Nanobody variants against an ABM domain-containing protein

The target was an ABM domain-containing protein from Pseudomonadota, possibly a single domain of a longer chain.

Target sequence: MLLIVGEVRLPVGRVQAAKPAMEQVIAASREEAGCLDYTYAEDVLDPGLIRVKETWLSKAAFDEHSASSHMAQWRSSEAAGWITHRKFQIFEIGDPLSF

Starting nanobody sequence: QVQLQESGGGLVQAGGSLRLSCAASGRIFSVKAMGWFRQAPGKEREFVAAIASRDGKTYDADSVKGRFAISRDNAKNTVYLQMNSLKPEDTAVYYCAAIDTYKSAYYSSFEFYWGQGTQVTVSS

Folding the sequences together gives this model.
């Protein structure tokens, strides 16, 4: 499985305006067969900092996501154009441990 | 909530074939994917193959690509792992897994449900 942990920065005054485009790409990504989790969250202590968390069944599932039409639409969106900083890390992970 | 029953394991010679079956029952309507994982002695459990419930798209680990094929029968709520060109390195306990992404009306979390496992032994 792959875990994607990342962040994107938006100008604080543009976060609300970006939400419709974010909702669209999140909804489309969650419908992908290989998507286990796809979440954007605003950092409670840092307005405009959007924490991104994704979980994928495999590298192949993530590669298909990266090449999808909804990701192309997101990247070309006005909202994605407002991003001033982005950083992502990719981890290979095992299945969840029980507790 | 989801019960999984594996079958089809056993002893086979290198180059041989086996077909594993996993029948699902219980609250299966929220299952996003079903798949197979394996655990060799002294190793961590690793992904083998998965099939998505929505569209039947399949995903294979690189180590089994071209040799193993996952499929399903929706009428029987059963997934199959066809294992061809078996190698001694494929010796492991094979676990059926169901991946459930439904805990509320709109959540991004997921859970794994596991079968008891079936032993596959590949002799040289």
């Amino acid at each position: 499985m792959l875990l994607i942990v990342g962040e994107v920065r938006l100008p604080v005054g543009r976060v609300q305006a970006a939400k419709p485009a974010m909702e669209q790409v999140i909804a489309a990504s969650r419908e992908e067969a290989g998507c286990l989790d796809y979440t954007y969250a605003e950092d409670v202590l840092d307005p405009g900092l959007i924490r991104v968390k994704e979980t994928w069944l495999s590298k192949a599932a993530f590669d298909e996501h990266s090449a999808s039409s909804h990701m192309a639409q997101w990247r070309s969106s006005e909202a994605a154009g407002w991003i001033t900083h982005r950083k992502f890390q990719i981890f290979e992970i095992g299945d969840p441990l029980s507790f | 909530q989801v019960q999984l029953q594996e079958s089809g394991g056993g002893l086979v010679q290198a180059g041989g074939s086996l077909r594993l079956s996993c029948a699902a029952s219980g609250r299966i309507f929220s299952v996003k994917a079903m798949g197979w994982f394996r655990q060799a002695p002294g190793k961590e459990r690793e992904f083998v193959a998965a099939i998505a419930s929505r569209d039947g798209k399949t995903y294979d680990a690189d180590s089994v690509k071209g040799r193993f094929a996952i499929s399903r029968d929706n009428a029987k709520n059963t997934v199959y792992l066809q294992m061809n060109s078996l190698k001694p390195e494929d010796t492991a306990v094979y676990y059926c897994a169901a991946i459930d992404t439904y805990k509320s009306a709109y959540y991004s979390s997921f859970e794994f449900y596991w079968g008891q496992g079936t032993q596959v032994t590949v002799s040289s």

Residues are numbered sequentially along each chain, without an antibody numbering scheme. The site on the target comprised helical residues R30, E31, A61 and E64, strand residues M1, L36 to T39 and T55, and loop residues E32 to C35, L57, S58, D95 and P96. The nanobody approached it with all three CDR loops and part of its framework. Each variant was made from, and compared with, the best design so far. All structures and outcomes described here were computed, and none was measured.

Variant 1. The swap F112I replaced a CDR3 phenylalanine that rested against target M1, D95 and P96. The model indicated essentially unaltered binding to the target, and the swap was not retained. Isoleucine reached only M1, and binder F110 lost touch with target D37, while framework F47 gained contact with target L57 and S58. These changes may have offset one another.

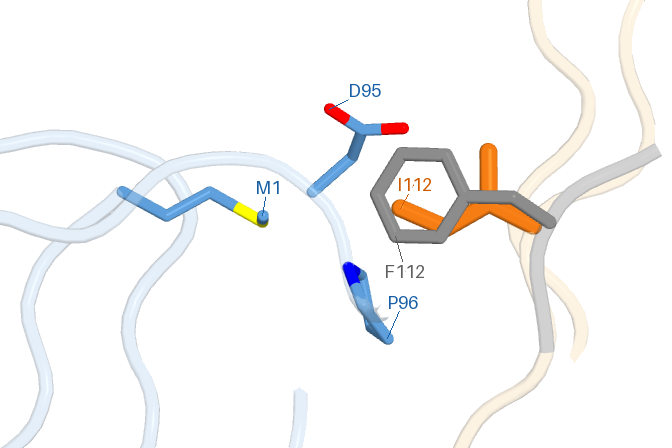
F112I beside target M1, D95 and P96, with the old side chain in gray, the new one in orange and target residues in blue. Dashes in these pictures mark polar contacts in a single prediction; a bond that most other predictions lack is treated as absent in the text.

Variant 2. Y59R changed a CDR2 tyrosine that lay against target A33, G34, L57 and A61 and hydrogen-bonded to the G34 backbone. In this variant, the predicted association with the target was far weaker than in the best design so far. No reliable pose emerged. A flexible, charged arginine was probably a poor substitute for a flat ring on this largely nonpolar patch.

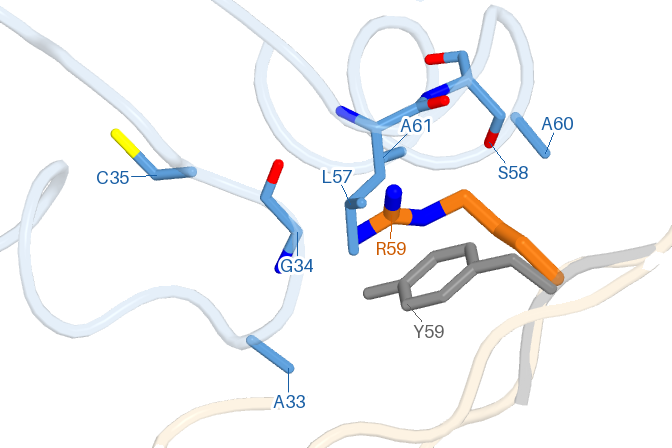
Y59R laid onto the earlier design's pose, near target A33, G34, L57 and A61.

Variant 3. R54Y replaced a CDR2 arginine that engaged target E31 through packing, a salt bridge and a hydrogen bond to its backbone. The variant was dropped, as it was predicted to bind worse. Its placement on the target was uncertain, so the cause could not be read from contacts. A bulky, rigid ring may have been hard to accommodate beside E31.

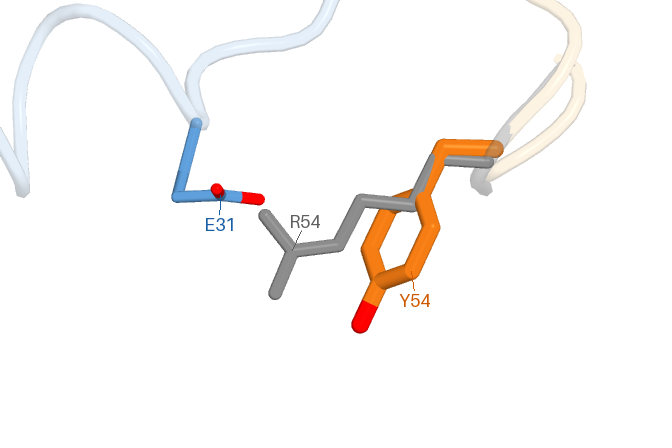
R54Y beside target E31.

Variant 4. K103S and Y106G were made together in CDR3, where K103 had no consistent target contact and Y106 only grazed target R30. Modelling of the pair gave improved binding, and both swaps were carried forward. S103 now lay against R30, while G106 made no lasting contact. The backbone of binder S104 gained a hydrogen bond to R30, and binder Y59 gained one to target E64. Removing a positive charge near R30, or a bulky ring from the loop, could have helped, but neither swap was isolated.

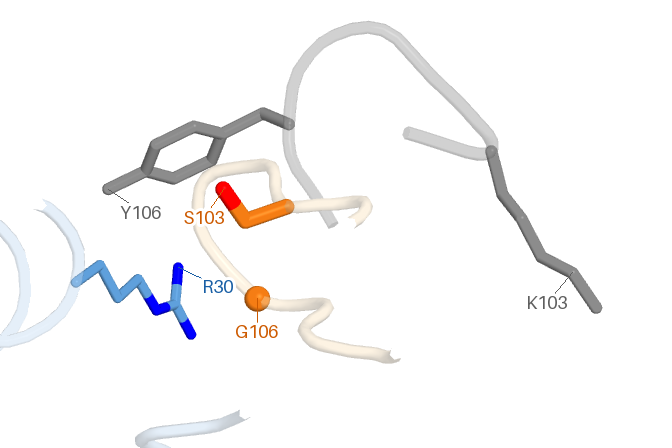
K103S and Y106G near target R30, with the old binder laid onto the new pose.

Variant 5. S109A removed the hydroxyl from a CDR3 serine that lightly brushed target L36 and D37. The computed interaction was about as strong as in the best design so far, which was kept. Alanine still grazed L36, and packing against target R30 passed from binder S103 to S108. The hydroxyl apparently contributed little.

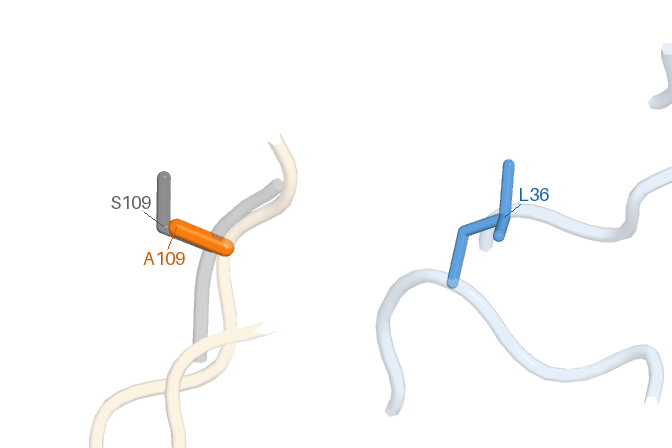
S109A beside target L36.

Variant 6. Y59G removed the CDR2 side chain that now contacted target G34, L57, A60 and A61 and hydrogen-bonded to both E64 and the G34 backbone. The variant was discarded, with far poorer predicted binding. It could not be placed on the target with confidence. Since arginine had also fared badly here, the tyrosine's combination of ring and hydroxyl appeared to anchor the interface.

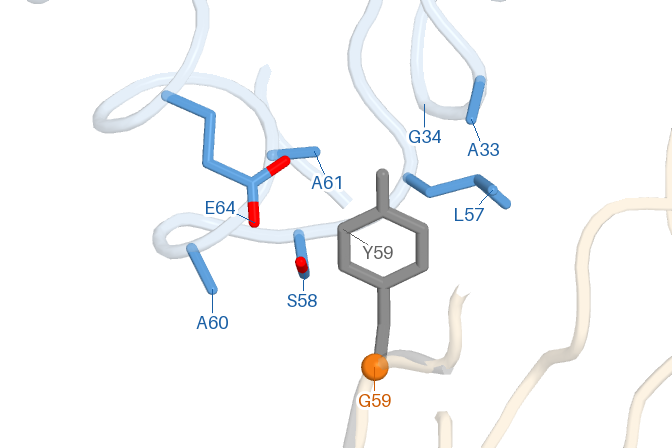
Y59G laid onto the earlier design's pose, near target G34, L57, A60, A61 and E64.

Variant 7. A33R changed the binder's A33, a CDR1 residue in marginal contact with target L57. The prediction was impaired binding, and the swap was set aside. No dependable pose was obtained. One plausible reason was that a charged group would be poorly solvated next to the leucine.

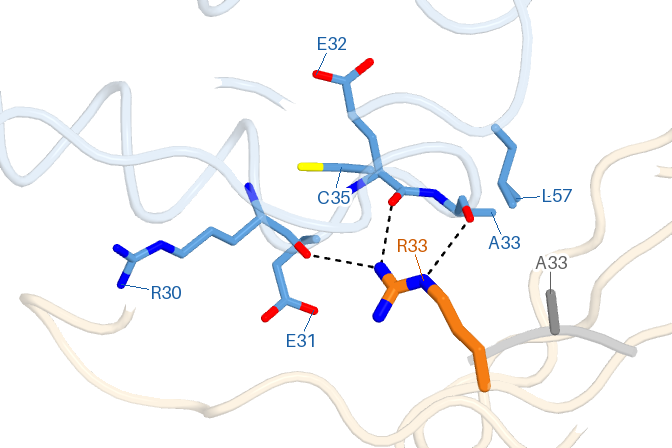
Binder swap A33R near target R30 to A33, C35 and L57.

Variant 8. Y59R was combined with F110D. Binder Y59 held the target patch around G34, L57 and E64, while F110 in CDR3 lay against target L36, D37, T55 and P96. The modelled association was far weaker than in the best design so far, and the pose was unresolved. An aspartate beside target D37 could be repelled, but Y59R alone had already caused a large predicted loss, so the effect of F110D remained unknown.

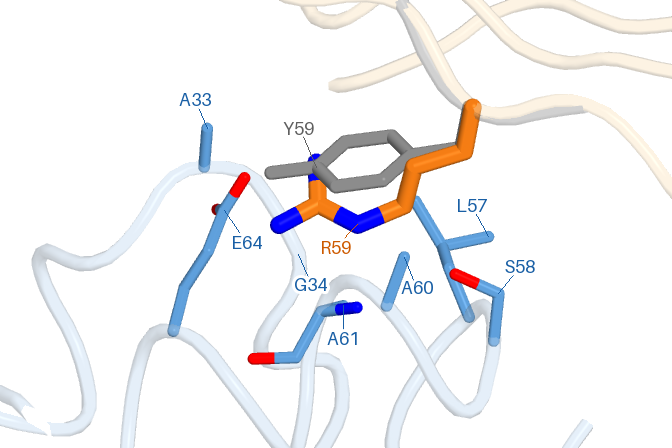
Y59R laid onto the earlier design's pose, near target G34, L57, A61 and E64.

Variant 9. A105G removed a methyl group from a CDR3 residue that only skimmed target R30. This variant was kept, as it was predicted to bind better. The G105 backbone formed a hydrogen bond to R30, while the one from binder S104 disappeared. Glycine permits backbone angles that are unfavorable for other residues, and it may have let the loop meet the arginine with better geometry.

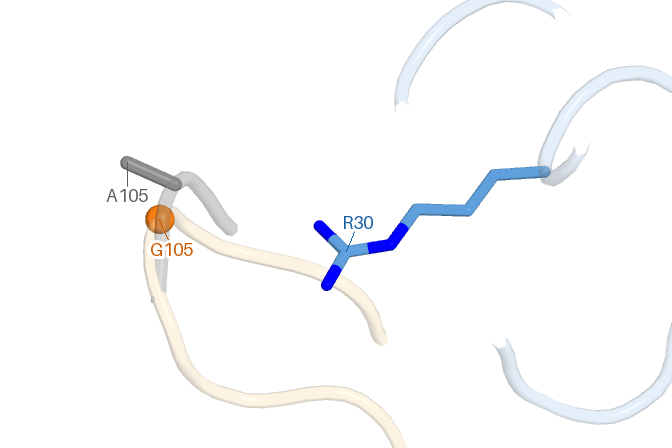
A105G beside target R30.

Variant 10. R54P replaced the CDR2 arginine that was salt-bridged and hydrogen-bonded to target E31. Computed binding was essentially unchanged, and arginine was retained. Proline made no persistent contact with the target. The E31 interactions therefore seemed dispensable, suggesting that the earlier result with tyrosine reflected the ring introduced more than the salt bridge lost.

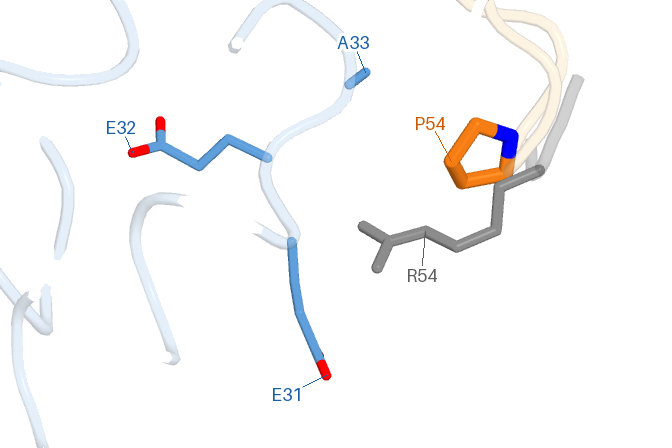
R54P near target E31, E32 and A33.

Variant 11. Y107R changed a CDR3 tyrosine at the fringe of target R30. The predicted interaction was about as strong as in the best design so far, so the swap was not adopted. Arginine likewise made only glancing contact with R30. This side chain probably lay too far from the target for its chemistry to matter much.

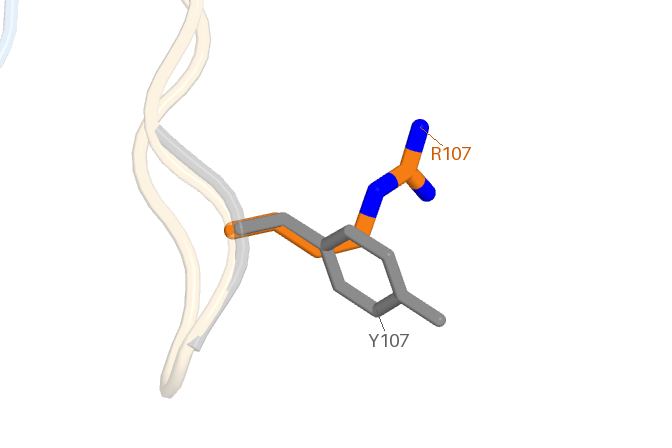
Y107R, with no target residue close enough to be drawn.

Variant 12. F110Y added a hydroxyl to the CDR3 ring seated on target L36, D37, T55 and P96. The variant brought neither gain nor loss in predicted binding, and phenylalanine stayed. Tyrosine preserved all these contacts and also reached target M1. There seemed to be room for the hydroxyl, although it found no hydrogen-bonding partner on the target.

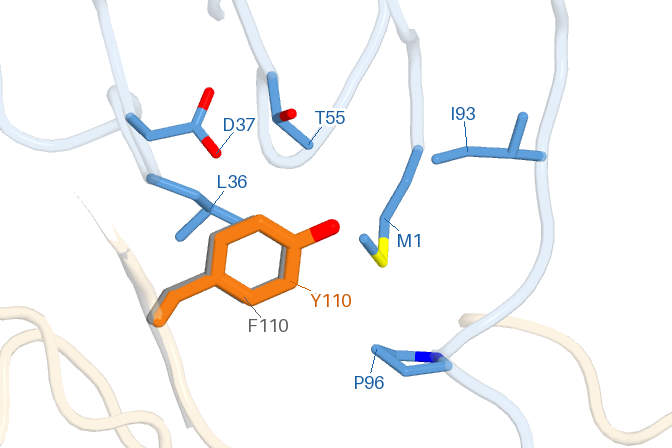
F110Y among target M1, L36, D37, T55 and P96.

Variant 13. F110M exchanged the same ring, with its contacts to target L36, D37, T55 and P96, for a flexible nonpolar chain. The model again showed binding largely unaltered, and the swap was not carried forward. Methionine touched only L36. Binder S108 gained a hydrogen bond to target D37 but lost its packing there and its bond to the Y38 backbone. Nonpolar cover of L36 may have been sufficient at this position.

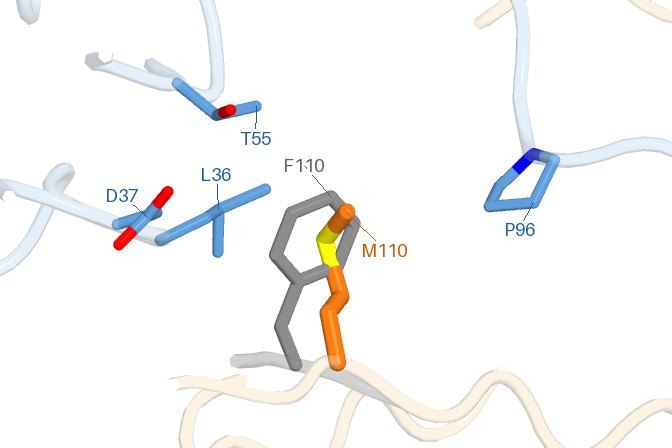
F110M near target L36, D37, T55 and P96.

Variant 14. S103N changed the CDR3 serine that lay against target R30. In this variant, the computed association was stronger than in the best design so far, and it took that design's place. Asparagine also lay against R30, and no new contact explained the gain. Its longer, neutral amide may have complemented the arginine better than a short serine or the original, positively charged lysine.

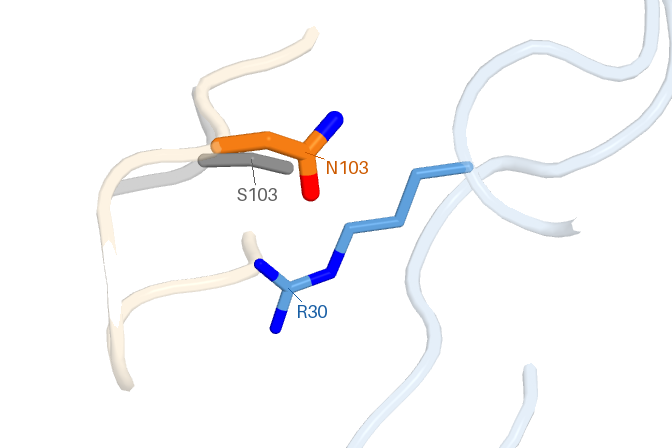
S103N beside target R30.

Variant 15. S109P altered the CDR3 serine in slight contact with target L36 and D37. The variant was rejected, being predicted to bind far worse. Proline pressed against D37, and binder K32 and R54 gained contacts with the target C35 backbone and E31, respectively. However, binder K57, Y59 and N103 lost their packing on target E64, A60 and R30, in that order. Because alanine had been tolerated, the likely cause was proline's constraint on the loop backbone.

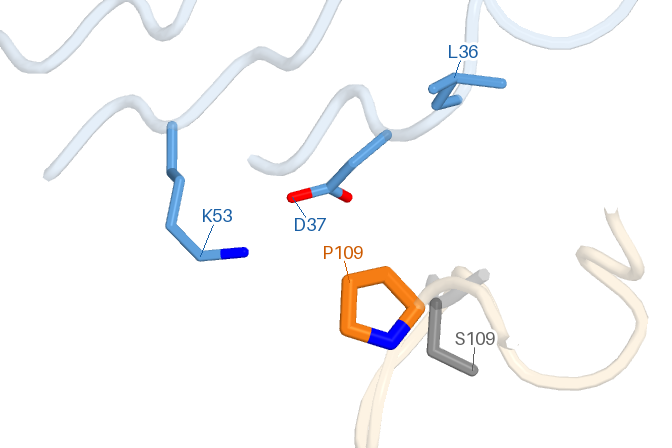
S109P near target L36, D37 and K53.

Variant 16. G106Q added a side chain to a CDR3 glycine that sat just within reach of target R30 and T39. Modelling indicated severely impaired binding, and glycine was retained. Glutamine held no stable contact, and binder S108 no longer packed against target D37. These small changes did not account for so large an effect. The loop, as it now stood, may have needed glycine's compactness or flexibility.

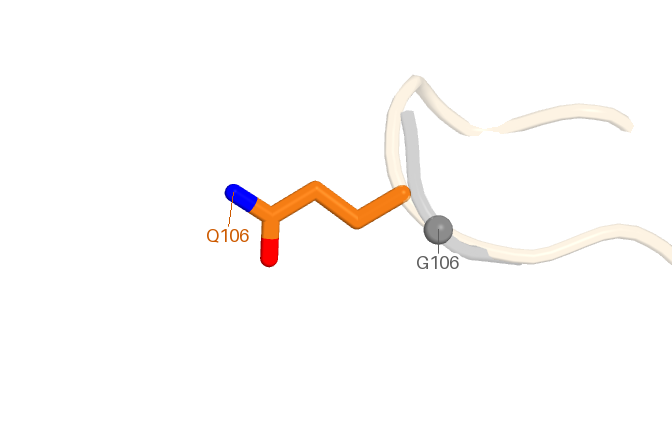
G106Q, with no target residue close enough to be drawn.

Variant 17. G105E replaced the CDR3 glycine whose backbone hydrogen-bonded to target R30. The predicted interaction was far weaker than in the best design so far, which was kept. Glutamate formed no salt bridge with R30, and the backbone bond was lost. Binder K57 and Y59 also lost contacts with target E64, and Y59 with A60, although binder R54 and I99 gained packing on target E31 and L36. As alanine had also been inferior to glycine, backbone shape seemed to matter more here than complementary charge.

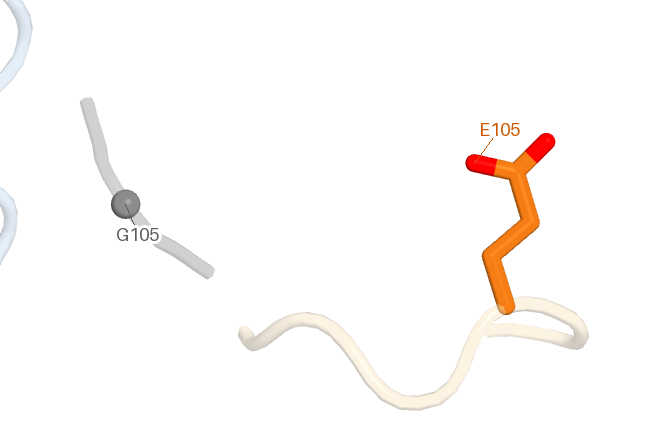
G105E with the old binder laid onto the new pose, and no target residue close enough to be drawn.

Variant 18. A52V enlarged a CDR2 alanine that rested on the target's A33. The variant was predicted to bind neither better nor worse and was not taken forward. Valine kept the same contact, while binder K57 lost its packing on target E64. The added bulk was apparently accommodated without reaching any new surface.

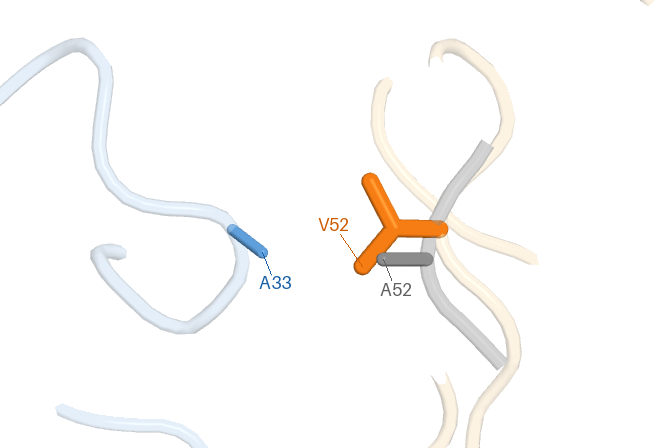
A52V beside target A33.

Variant 19. A33L changed the binder's CDR1 alanine, which by now made no regular contact with the target. The model gave improved binding, and the swap was kept. Leucine packed against target L57, and binder K32 gained a hydrogen bond to the target C35 backbone. Binder A50, A52 and K57 lost packing on target L57, A33 and E64, respectively. Given the poorer result with arginine, the benefit probably came from filling the space beside L57 with a nonpolar side chain.

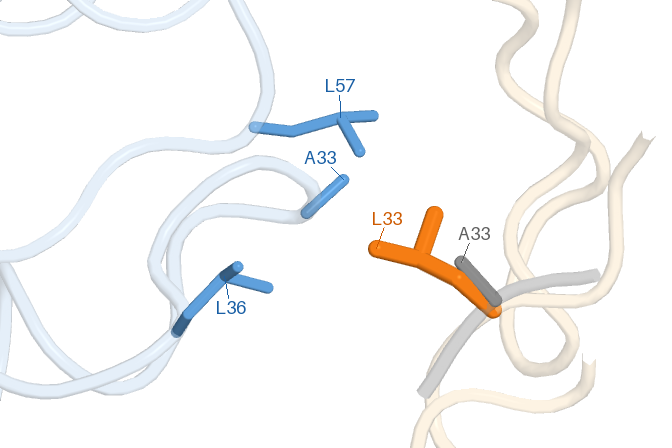
Binder swap A33L near target A33, L36 and L57.

The best design overall was variant 19, which differed from the start by A33L, K103N, A105G and Y106G. It was predicted to bind far better than the starting nanobody, with a confidently modelled interface in which binder N103 also hydrogen-bonded to target R30.

Final nanobody sequence: QVQLQESGGGLVQAGGSLRLSCAASGRIFSVKLMGWFRQAPGKEREFVAAIASRDGKTYDADSVKGRFAISRDNAKNTVYLQMNSLKPEDTAVYYCAAIDTYNSGGYSSFEFYWGQGTQVTVSS

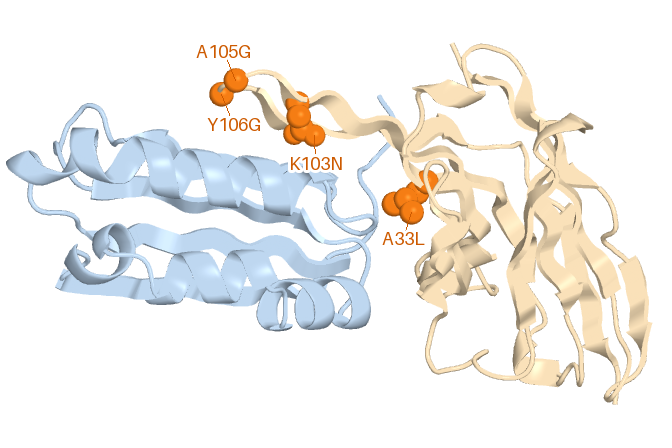
The whole final complex, with the target in pale blue, the binder in pale orange and side chains that differ from the start as orange spheres.

Taken together, the predictions favored two features in a binder to this target. The first was cover of the patch around target G34, L57 and A61, with tyrosine at binder position 59 supplying packing and hydrogen bonds, and leucine at binder position 33 meeting L57. The second was a close fit of CDR3 to target R30, with neutral, polar asparagine at 103 and glycines at 105 and 106.

Binder F110 and F112 covered target M1, L36 and P96, but the predictions tolerated tyrosine or methionine at 110 and isoleucine at 112. Valine at 52, proline at 54, arginine at 107 and alanine at 109 also made little difference. Binder K32 hydrogen-bonded to the target backbone, and binder R45 and K57 formed salt bridges with target D95 and E64, although their importance was not tested. The predictions argued against arginine or glycine at binder position 59, arginine at 33, tyrosine at 54, proline at 109, and long side chains in place of the glycines at 105 and 106.